Refining an antibody Fv against a DUF4911 protein

The target is a small protein from Bacilli containing DUF4911, a domain of unknown function, and the sequence used here may be only one domain of the full protein.

Target sequence: MESMIIPKKETLIYFDKVDSWILSEEITDNGIILVFKKDTPKEISTLLDIIKDKLDFKIKDYSISN

The site spans the N-terminal segment, a helical stretch, neighboring strands and a loop near the C-terminus, and it mixes hydrophobic side chains with acidic ones. The binder is an antibody Fv, a pair of heavy and light variable domains.

Starting design: VH: QVQLVQSGAEVKKPGSSVKVSCKASGGSISSQLISWVRQAPGQGLEWMGWILHLFGKLNYAQKFQGRVIITADESSNTAYMELNSLKSEDTAVYYCAKARHAVIFPDGGIYGTAIAIWGQGTMVTVSS VL: DIVLTQTPLSLPVSLGDQASISCRSSQSLLSSDGITALHWYLQKPGQSPKLLIYKVSNRYSGVPDRFSGSGSGTDFTLKISRVEAEDLGVYFCSQTAQGTPYTFGAGTKLELK

Predicted complex (target, then binder):
């Protein structure tokens, strides 16, 4: 273990609460575009909107699958 | 959802090279973290390396450093794994596979996620 | 490299049995980033591996709830509460820890008695 980065609190919340709802992703040079599962609860998208600008990485956009 | 379709089986002689292709559909190959994993007959799985083409990032397992070349071509939406100086112990099924989710941290590390979507595999037989 | 040791290597069962498969890593997978990147796969005869469980305990999409994962540090377990015929095959644990090559366990063959 040569590099140890302590993630921001919001990044830990993301991996704990949000990550499991991801259906697909597209990585772009300007951030990640995420598609979430059809049955994703509204509280997950609300949480993501609160934390996304505080993450250790950039989310460009997201949507819920039909 | 991304699907990965690989090139057909190959029979090779020792000392030669093989180049296995992995064509993506349902998404861009360059936007995915793509791993190559092989499985010798009756054996377990062995990770060979990954590519994240959009960012020009590559990571090779030490064992294959110098013999493996992993590339991608955005125009054909295809990743490739070339293995040189083949030996009989390179006989295996070769898989390309994409990560479920990949995150790039400020240190340049790739975090988070299991290999989720696998190609059908390509049998490469090395015999004299 | 992180070595993953699976036990047992062969697990004979009857349909409806509970099954338990162990994976032990040569070093702790608990990292300062809070991510324990330990995953489980099933490979059925003639097929590619399929992801079952990621990050210790998260079921992948479409995986039945009879599959569960647990563990921390170096000791991890996959459990199947009631084995069905479709569950037969070889189970692998895998790790994708930061700063080290990805590695796999040698596999556990779940097979009928």
């Amino acid at each position: 273990m040569e590099s140890m980065i302590i993630p921001k609190k919001e990044t830990l919340i993301y991996f704990d609460k949000v990550d499991s709802w991801i259906l697909s992703e597209e990585i772009t040079d300007n951030g990640i575009i995420l598609v979430f599962k059809k049955d994703t609860p509204k509280e997950i998208s609300t949480l993501l909107d609160i934390i996304k600008d505080k993450l250790d990485f950039k989310i460009k956009d997201y949507s819920i699958s039909n | 959802q991304v699907q990965l379709v690989q090139s057909g089986a190959e029979v090779k002689k020792p000392g030669s090279s093989v180049k296995v292709s992995c064509k993506a559909s349902g998404g861009s190959i360059s936007s995915q973290l793509i791993s190559w994993v092989r499985q010798a007959p009756g054996q377990g799985l062995e990770w060979m390396g990954w590519i994240l083409h959009l960012f020009g990032k590559l990571n090779y397992a030490q064992k294959f450093q110098g013999r493996v070349i992993i590339t991608a071509d955005e125009s054909s939406n295809t990743a490739y794994m070339e293995l040189n100086s083949l030996k009989s112990e390179d006989t295996a099924v070769y898989y390309c596979a994409k990560a479920r989710h990949a995150v790039i941290f400020p240190d340049g590390g790739i975090y988070g996620t299991a290999i989720a979507i696998w190609g059908q595999g390509t049998m490469v037989t090395v015999s004299s | 490299d992180i070595v993953l040791t699976q036990t047992p290597l062969s697990l004979p069962v009857s349909l409806g049995d509970q099954a338990s498969i162990s994976c032990r890593s040569s070093q702790s997978l608990l990292s300062s980033d809070g991510i324990t990147a330990l995953h489980w796969y099933l490979q059925k005869p003639g097929q590619s591996p399929k992801l079952l469980i990621y990050k210790v305990s998260n079921r992948y999409s479409g995986v039945p709830d009879r599959f569960s994962g647990s563990g921390s540090g170096t000791d991890f377990t996959l459990k199947i509460s009631r084995v069905e015929a479709e569950d037969l095959g070889v189970y692998f644990c895998s790790q994708t820890a930061q700063g080290t090559p990805y590695t796999f366990g040698a596999g556990t063959k779940l097979e009928l008695k």

Heavy-chain residues carry the prefix H:, light-chain residues L:, and target residues none. Numbering is sequential along each chain and follows no antibody scheme. All structures and outcomes here come from structure prediction, with no binding measured.

At the start, CDR-H3 supplies much of the interface. H:R100 forms a salt bridge with D19, H:H101 hydrogen-bonds to Y14 and E25, and H:V103 lies against F15, I32 and F57. CDR-H1 and CDR-H2 gather around I27, while L:K55 also pairs with D19. Each step makes one or two swaps in the current lead, the best design so far, and is judged against it.

Step 1 combines H:A102I in CDR-H3 with L:S32T in CDR-L1. The alanine hydrogen-bonds to E25 through its backbone, and the serine grazes I5 and P7. The pair is predicted to diminish binding, so the starting design stays. The model cannot place the variant reliably, leaving no new contacts to read. A branched side chain may crowd the approach to E25, although the light-chain swap could also be responsible.

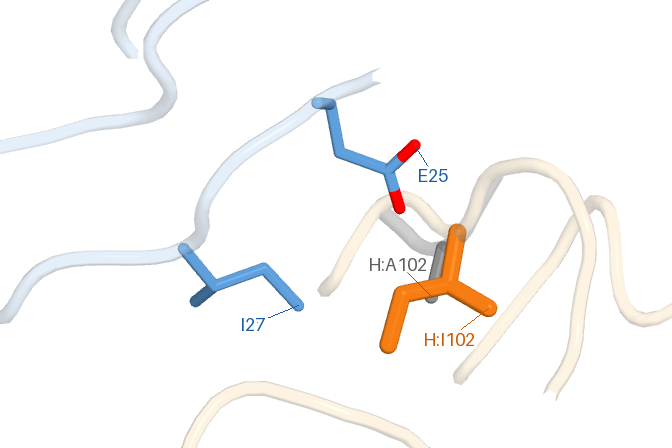
H:A102I beside E25 and I27, with the old side chain in gray, the new one in orange and target residues in blue. Throughout, dashed lines are the polar contacts of just the one model drawn; the description keeps to bonds found in a majority of the models.

Step 2 makes L:S32P and L:G34I, both in CDR-L1. The serine only brushes I5 and P7, and the glycine does the same to L12. Together the swaps are predicted to boost binding, and both enter the current lead. The proline rests against P7 and the isoleucine against L12 and D16, although H:F105 loses contact with F15. Added nonpolar surface and a stiffer loop are plausible reasons, but the shares of the two swaps cannot be separated.

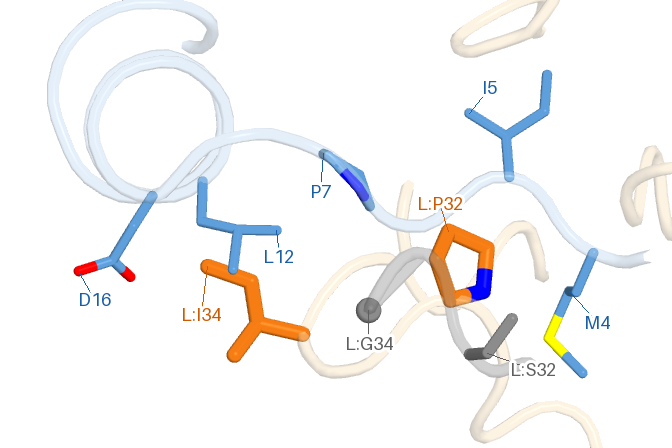
L:G34I and L:S32P with M4, I5, P7, L12 and D16.

Step 3 pairs H:A102D with L:P32I, replacing the alanine whose backbone bonds to E25 and the proline that meets P7. This is expected to hurt binding greatly, and neither swap is kept. Again no dependable complex emerges. An aspartate near E25 could be repelled, and removing the proline could loosen CDR-L1. Since steps 1 and 3 alter the same two positions, neither shows which is the sensitive one.

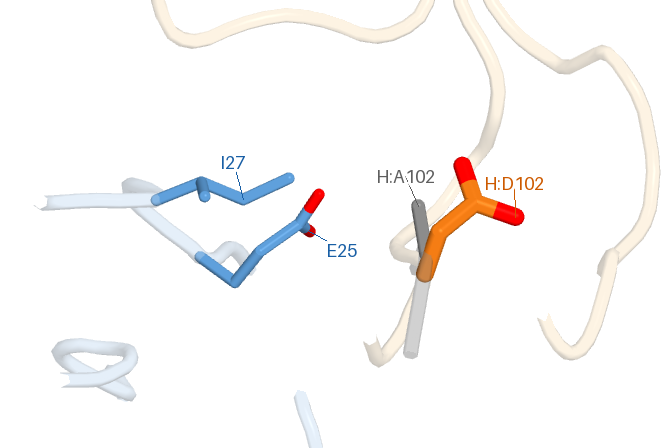
H:A102D near E25 and I27.

Step 4 is a single swap in CDR-H3, H:P106F, at a proline that by now makes only slight contact with D56. The model predicts a boost in binding, and the variant becomes the current lead. The phenylalanine lies along D56, F57 and K58, and its backbone hydrogen-bonds to that of D56. H:F105 gains T11 and F57 and L:I35 gains P7, while H:D107 slips from I5. The benefit probably has two sources: unlike proline, phenylalanine has a backbone NH to donate, and its broad ring covers more of the target loop.

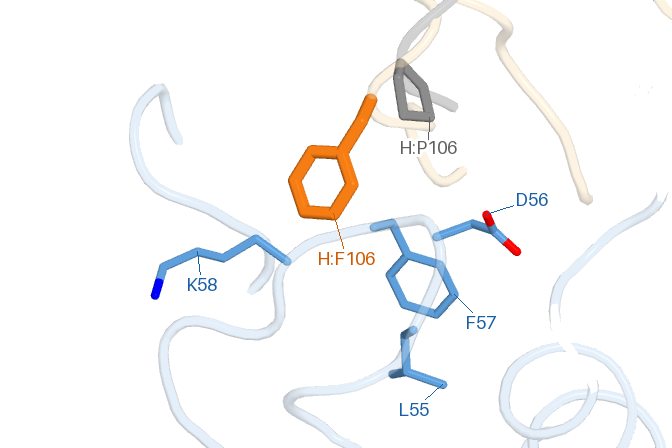
H:P106F with L55, D56, F57 and K58.

Step 5 introduces two lysines, H:F55K and H:F106K. The first ring, in CDR-H2, covers I27, T28 and D29, and the second covers D56 through K58. Predicted binding is about unchanged, and the current lead stands. H:K55 trades its nonpolar contacts for a hydrogen bond to the D29 backbone. H:K106 keeps the D56 backbone bond, touches D56 and F57, and adds a hydrogen bond to the L55 backbone. Elsewhere, H:F105 leaves T11 and F57, while H:R100 bonds to the D19 backbone and H:Y111 meets F15. Such gains may offset the losses, though one swap could be masking the other.

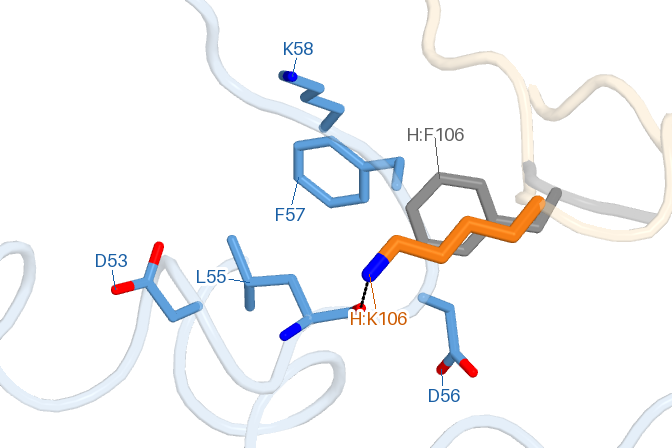
H:F106K with D53, L55, D56, F57 and K58.

Step 6 tries H:F106L alone, replacing the ring that spans D56, F57 and K58. Binding is predicted to diminish, and phenylalanine stays. Leucine preserves the backbone bond and the contacts with D56 and F57 but falls short of K58, and H:F105 loses T11 and F57. It seems to give up the ring's reach without the compensating hydrogen bond that lysine offers.

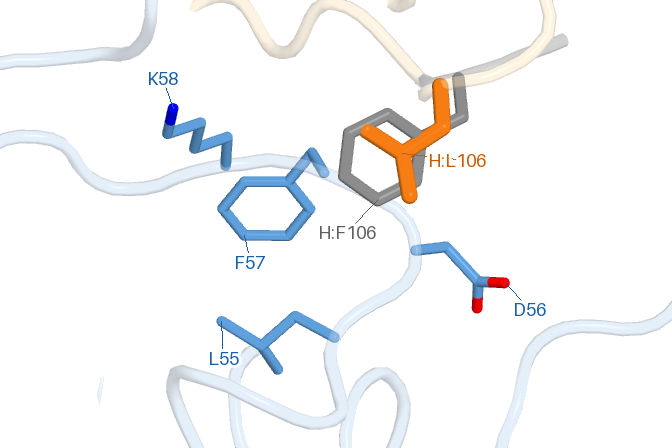
H:F106L with L55, D56, F57 and K58.

Step 7 replaces the same ring, on the same three target residues, through H:F106I. This swap is expected to hurt and is dropped. Isoleucine retains the backbone bond but lies against D56 alone. Both aliphatic variants keep that bond and still trail phenylalanine, which suggests that the side chain's coverage matters in its own right.

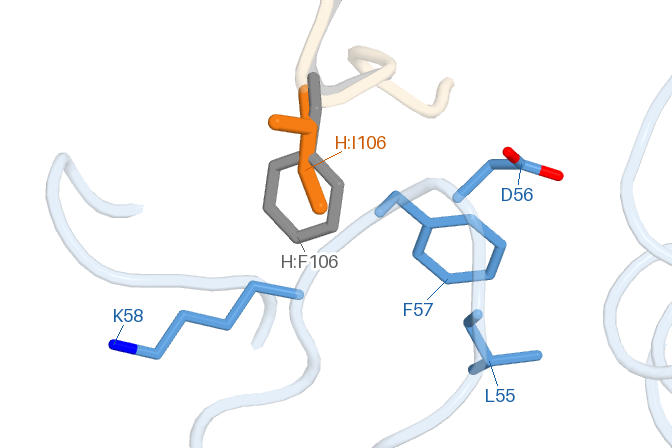
H:F106I with L55, D56, F57 and K58.

Step 8 combines H:F55D with H:F105L. H:F55 covers I27 through D29, and H:F105 in CDR-H3 now sits among T11, F15, D56 and F57. The prediction is for diminished binding, so the current lead is retained. The aspartate finds no lasting partner, perhaps because D29 carries the same charge, and the leucine keeps only D56 and F57. L:I35 also loses P7. New contacts from H:D107 to I5 and from H:Y111 to F15 apparently do not make up for the two rings.

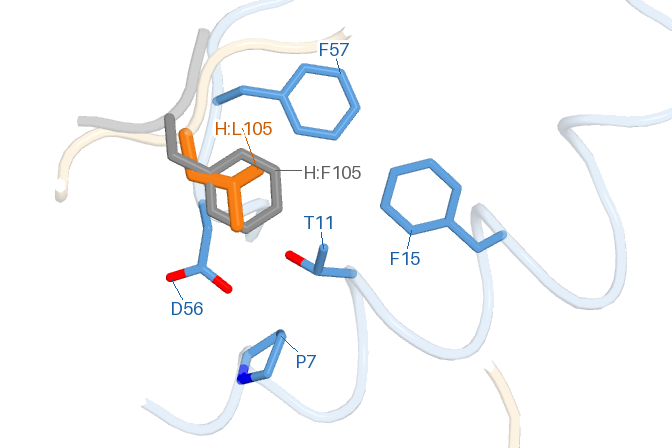
H:F105L with P7, T11, F15, D56 and F57.

Step 9 makes H:S31G and H:F105K. The CDR-H1 serine lies against I27 and shares a backbone hydrogen bond with it, while the phenylalanine bridges T11 and F15 to D56 and F57. The swaps are expected to hurt binding and are set aside. Glycine merely skims I27, lysine skims D56 and F57, and L:I35 loses P7. A more flexible CDR-H1 and a charge in a largely nonpolar niche could each contribute.

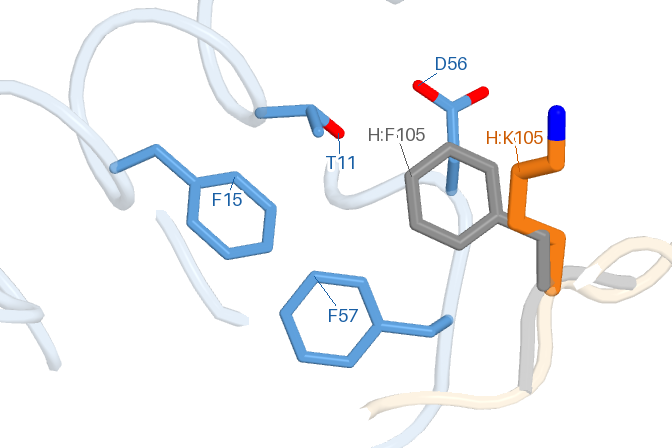
H:F105K with T11, F15, D56 and F57.

Step 10 tests L:I34R, at an isoleucine touching L12, F15 and D16. It is predicted to diminish binding, and isoleucine remains. Arginine might have paired with D16, but in the model it makes only a glancing contact with L12. This patch appears to prefer a compact hydrophobic group to a long charged one.

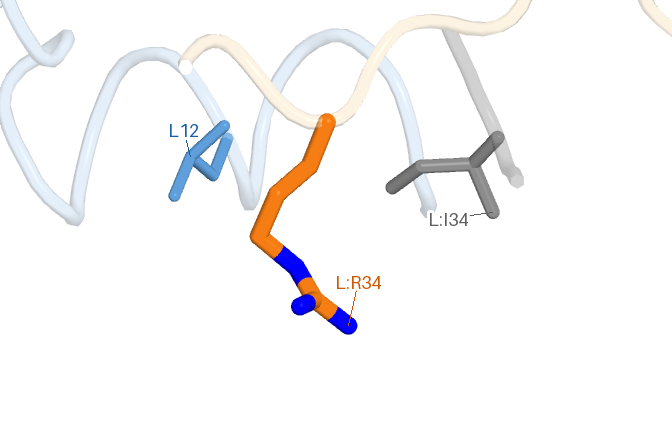
L:I34R near L12, with the old binder laid onto the new pose.

Step 11 changes adjacent rings with H:F105N and H:F106I. Between them the old residues cover T11, F15 and D56 through K58. The combination is expected to hurt, and it is not carried forward. Asparagine has only faint contact with I5, D56 and F57, and isoleucine again holds just D56, backbone bond included, while H:Y111 gains F15. Because H:F106I is unfavorable alone, this step says little about the asparagine's own cost.

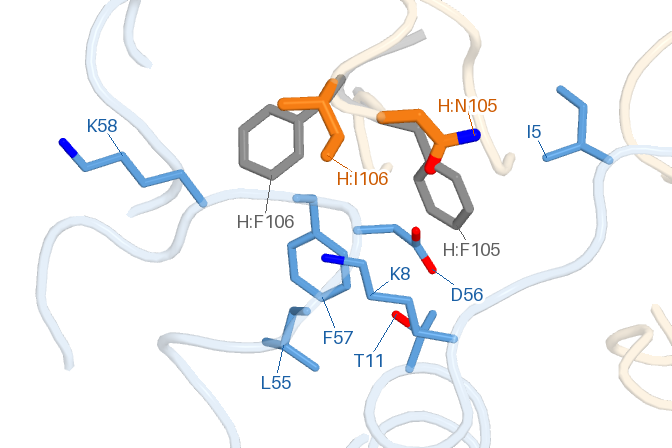
H:F105N and H:F106I with I5, T11, D56, F57 and K58.

Step 12 joins H:L54W to H:F105I. The CDR-H2 leucine touches T28, and the phenylalanine touches T11, F15, D56 and F57. Predicted binding diminishes sharply, leaving the current lead in place. Tryptophan reaches both T28 and D29, but isoleucine keeps only D56; H:F106 loses K58 and L:I35 loses P7. H:Y111 gains P7 and F15, and H:R100 bonds to the D19 backbone. A poorer fit of CDR-H3 is a likely cause, though the bulky tryptophan may share the blame.

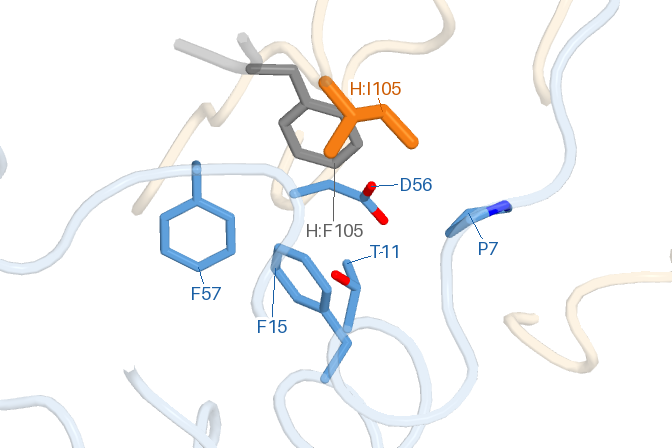
H:F105I with P7, T11, F15, D56 and F57.

Step 13 makes H:D107E in CDR-H3 and L:D33R in CDR-L1. The heavy-chain aspartate just grazes I5, and the light-chain one has no consistent target contact. The pair is expected to help binding, and both swaps join the current lead. Glutamate settles against I5 and arginine against I6. H:W50 gains E2, H:I104 gains I32 and H:R100 bonds to the D19 backbone, while H:F105 loses T11. Neither new residue forms a salt bridge with the target, so the gain may come from longer side chains laying their methylene groups against the N-terminal segment.

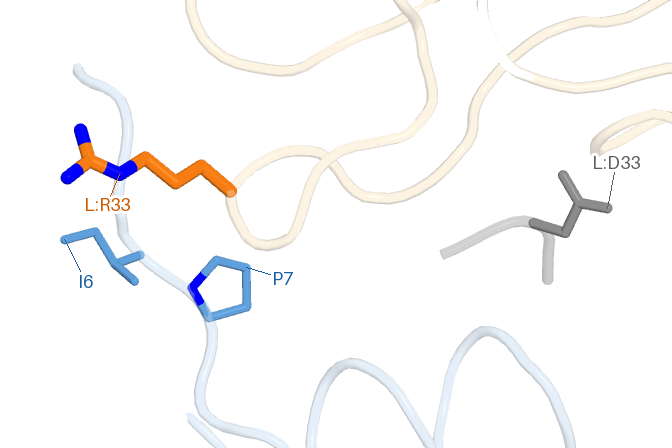
L:D33R with I6 and P7, the old binder laid onto the new pose.

Step 14 combines H:L52V in CDR-H2 with L:P101Y in CDR-L3. The leucine lightly touches I27, and the proline rests against M1. These swaps are predicted to diminish binding greatly and are discarded. Valine stays in marginal contact with I27, but tyrosine fails to hold the target. H:W50 loses E2, H:V103 loses I32, and H:S31 exchanges its packing against I27 for a backbone hydrogen bond. Losses at M1 and E2 hint that the proline helps seat the N-terminus, although its swap is not tested alone.

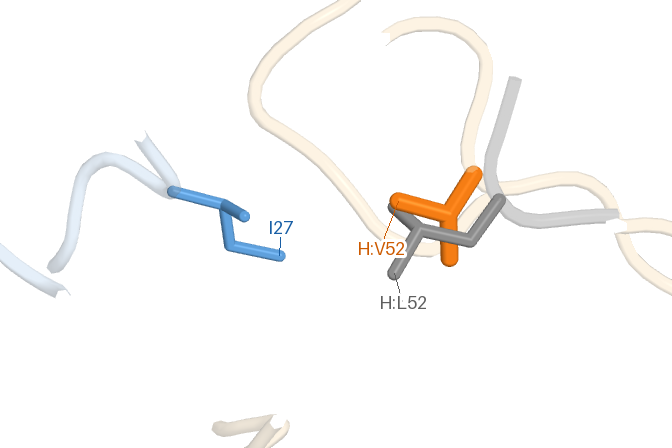
H:L52V beside I27.

Step 15 shortens two isoleucines with H:I104V and L:I35V. The first, in CDR-H3, contacts I27 and I32, and the second, in CDR-L1, contacts P7 and F15. The change is expected to hurt binding severely, and the current lead is kept. No trustworthy arrangement of the complex is found, so contacts cannot explain the result. Each swap removes just one carbon, suggesting that at least one of these positions depends on a close fit.

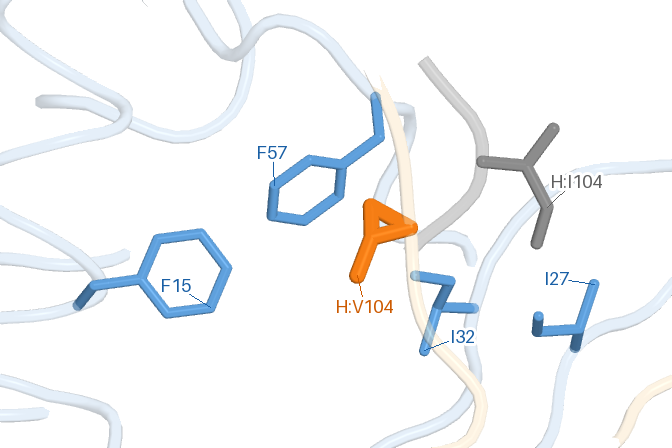
H:I104V with F15, I27, I32 and F57.

The best design overall is the one from step 13, carrying H:P106F, H:D107E, L:S32P, L:D33R and L:G34I. It is predicted to bind far better than the starting design, with a confidently modelled interface.

Final design: VH: QVQLVQSGAEVKKPGSSVKVSCKASGGSISSQLISWVRQAPGQGLEWMGWILHLFGKLNYAQKFQGRVIITADESSNTAYMELNSLKSEDTAVYYCAKARHAVIFFEGGIYGTAIAIWGQGTMVTVSS VL: DIVLTQTPLSLPVSLGDQASISCRSSQSLLSPRIITALHWYLQKPGQSPKLLIYKVSNRYSGVPDRFSGSGSGTDFTLKISRVEAEDLGVYFCSQTAQGTPYTFGAGTKLELK

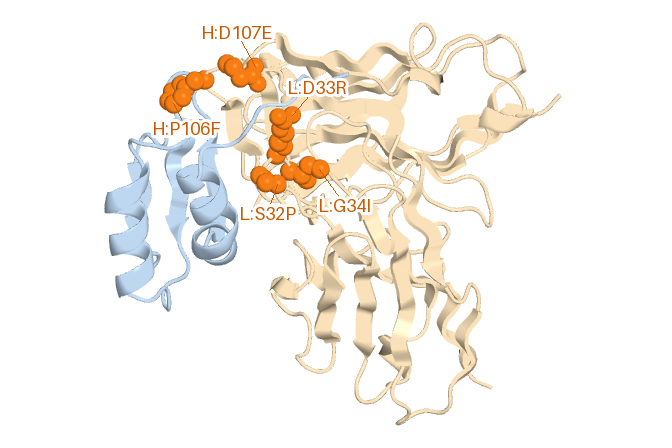
The whole final complex, with the target in pale blue, the binder in pale orange and side chains that differ from the start as orange spheres.

Against this target, the predictions favor a hydrophobic CDR-H3 flanked by polar anchors. H:V103 and H:I104 cover F15, I27, I32 and F57, and phenylalanines at H:105 and H:106 meet the loop around D56. The clearest evidence is at H:106, which favors a free backbone NH and a broad ring, with lysine a possible alternative. The anchors, never swapped here, are H:R100 and L:K55 at D19, and H:H101 at Y14 and E25. Around this core, the favored design has nonpolar CDR-H2 residues over I27 and T28, isoleucines at L:34 and L:35, prolines at L:32 and L:101, and long side chains at H:107 and L:33 for I5 and I6.

Single swaps argue against leucine or isoleucine at H:106 and arginine at L:34. Paired swaps, where blame is less certain, advise against enlarging H:A102, replacing the H:F105 ring, placing an acid beside E25 or D29, changing the prolines at L:32 and L:101, or trimming H:I104 and L:I35.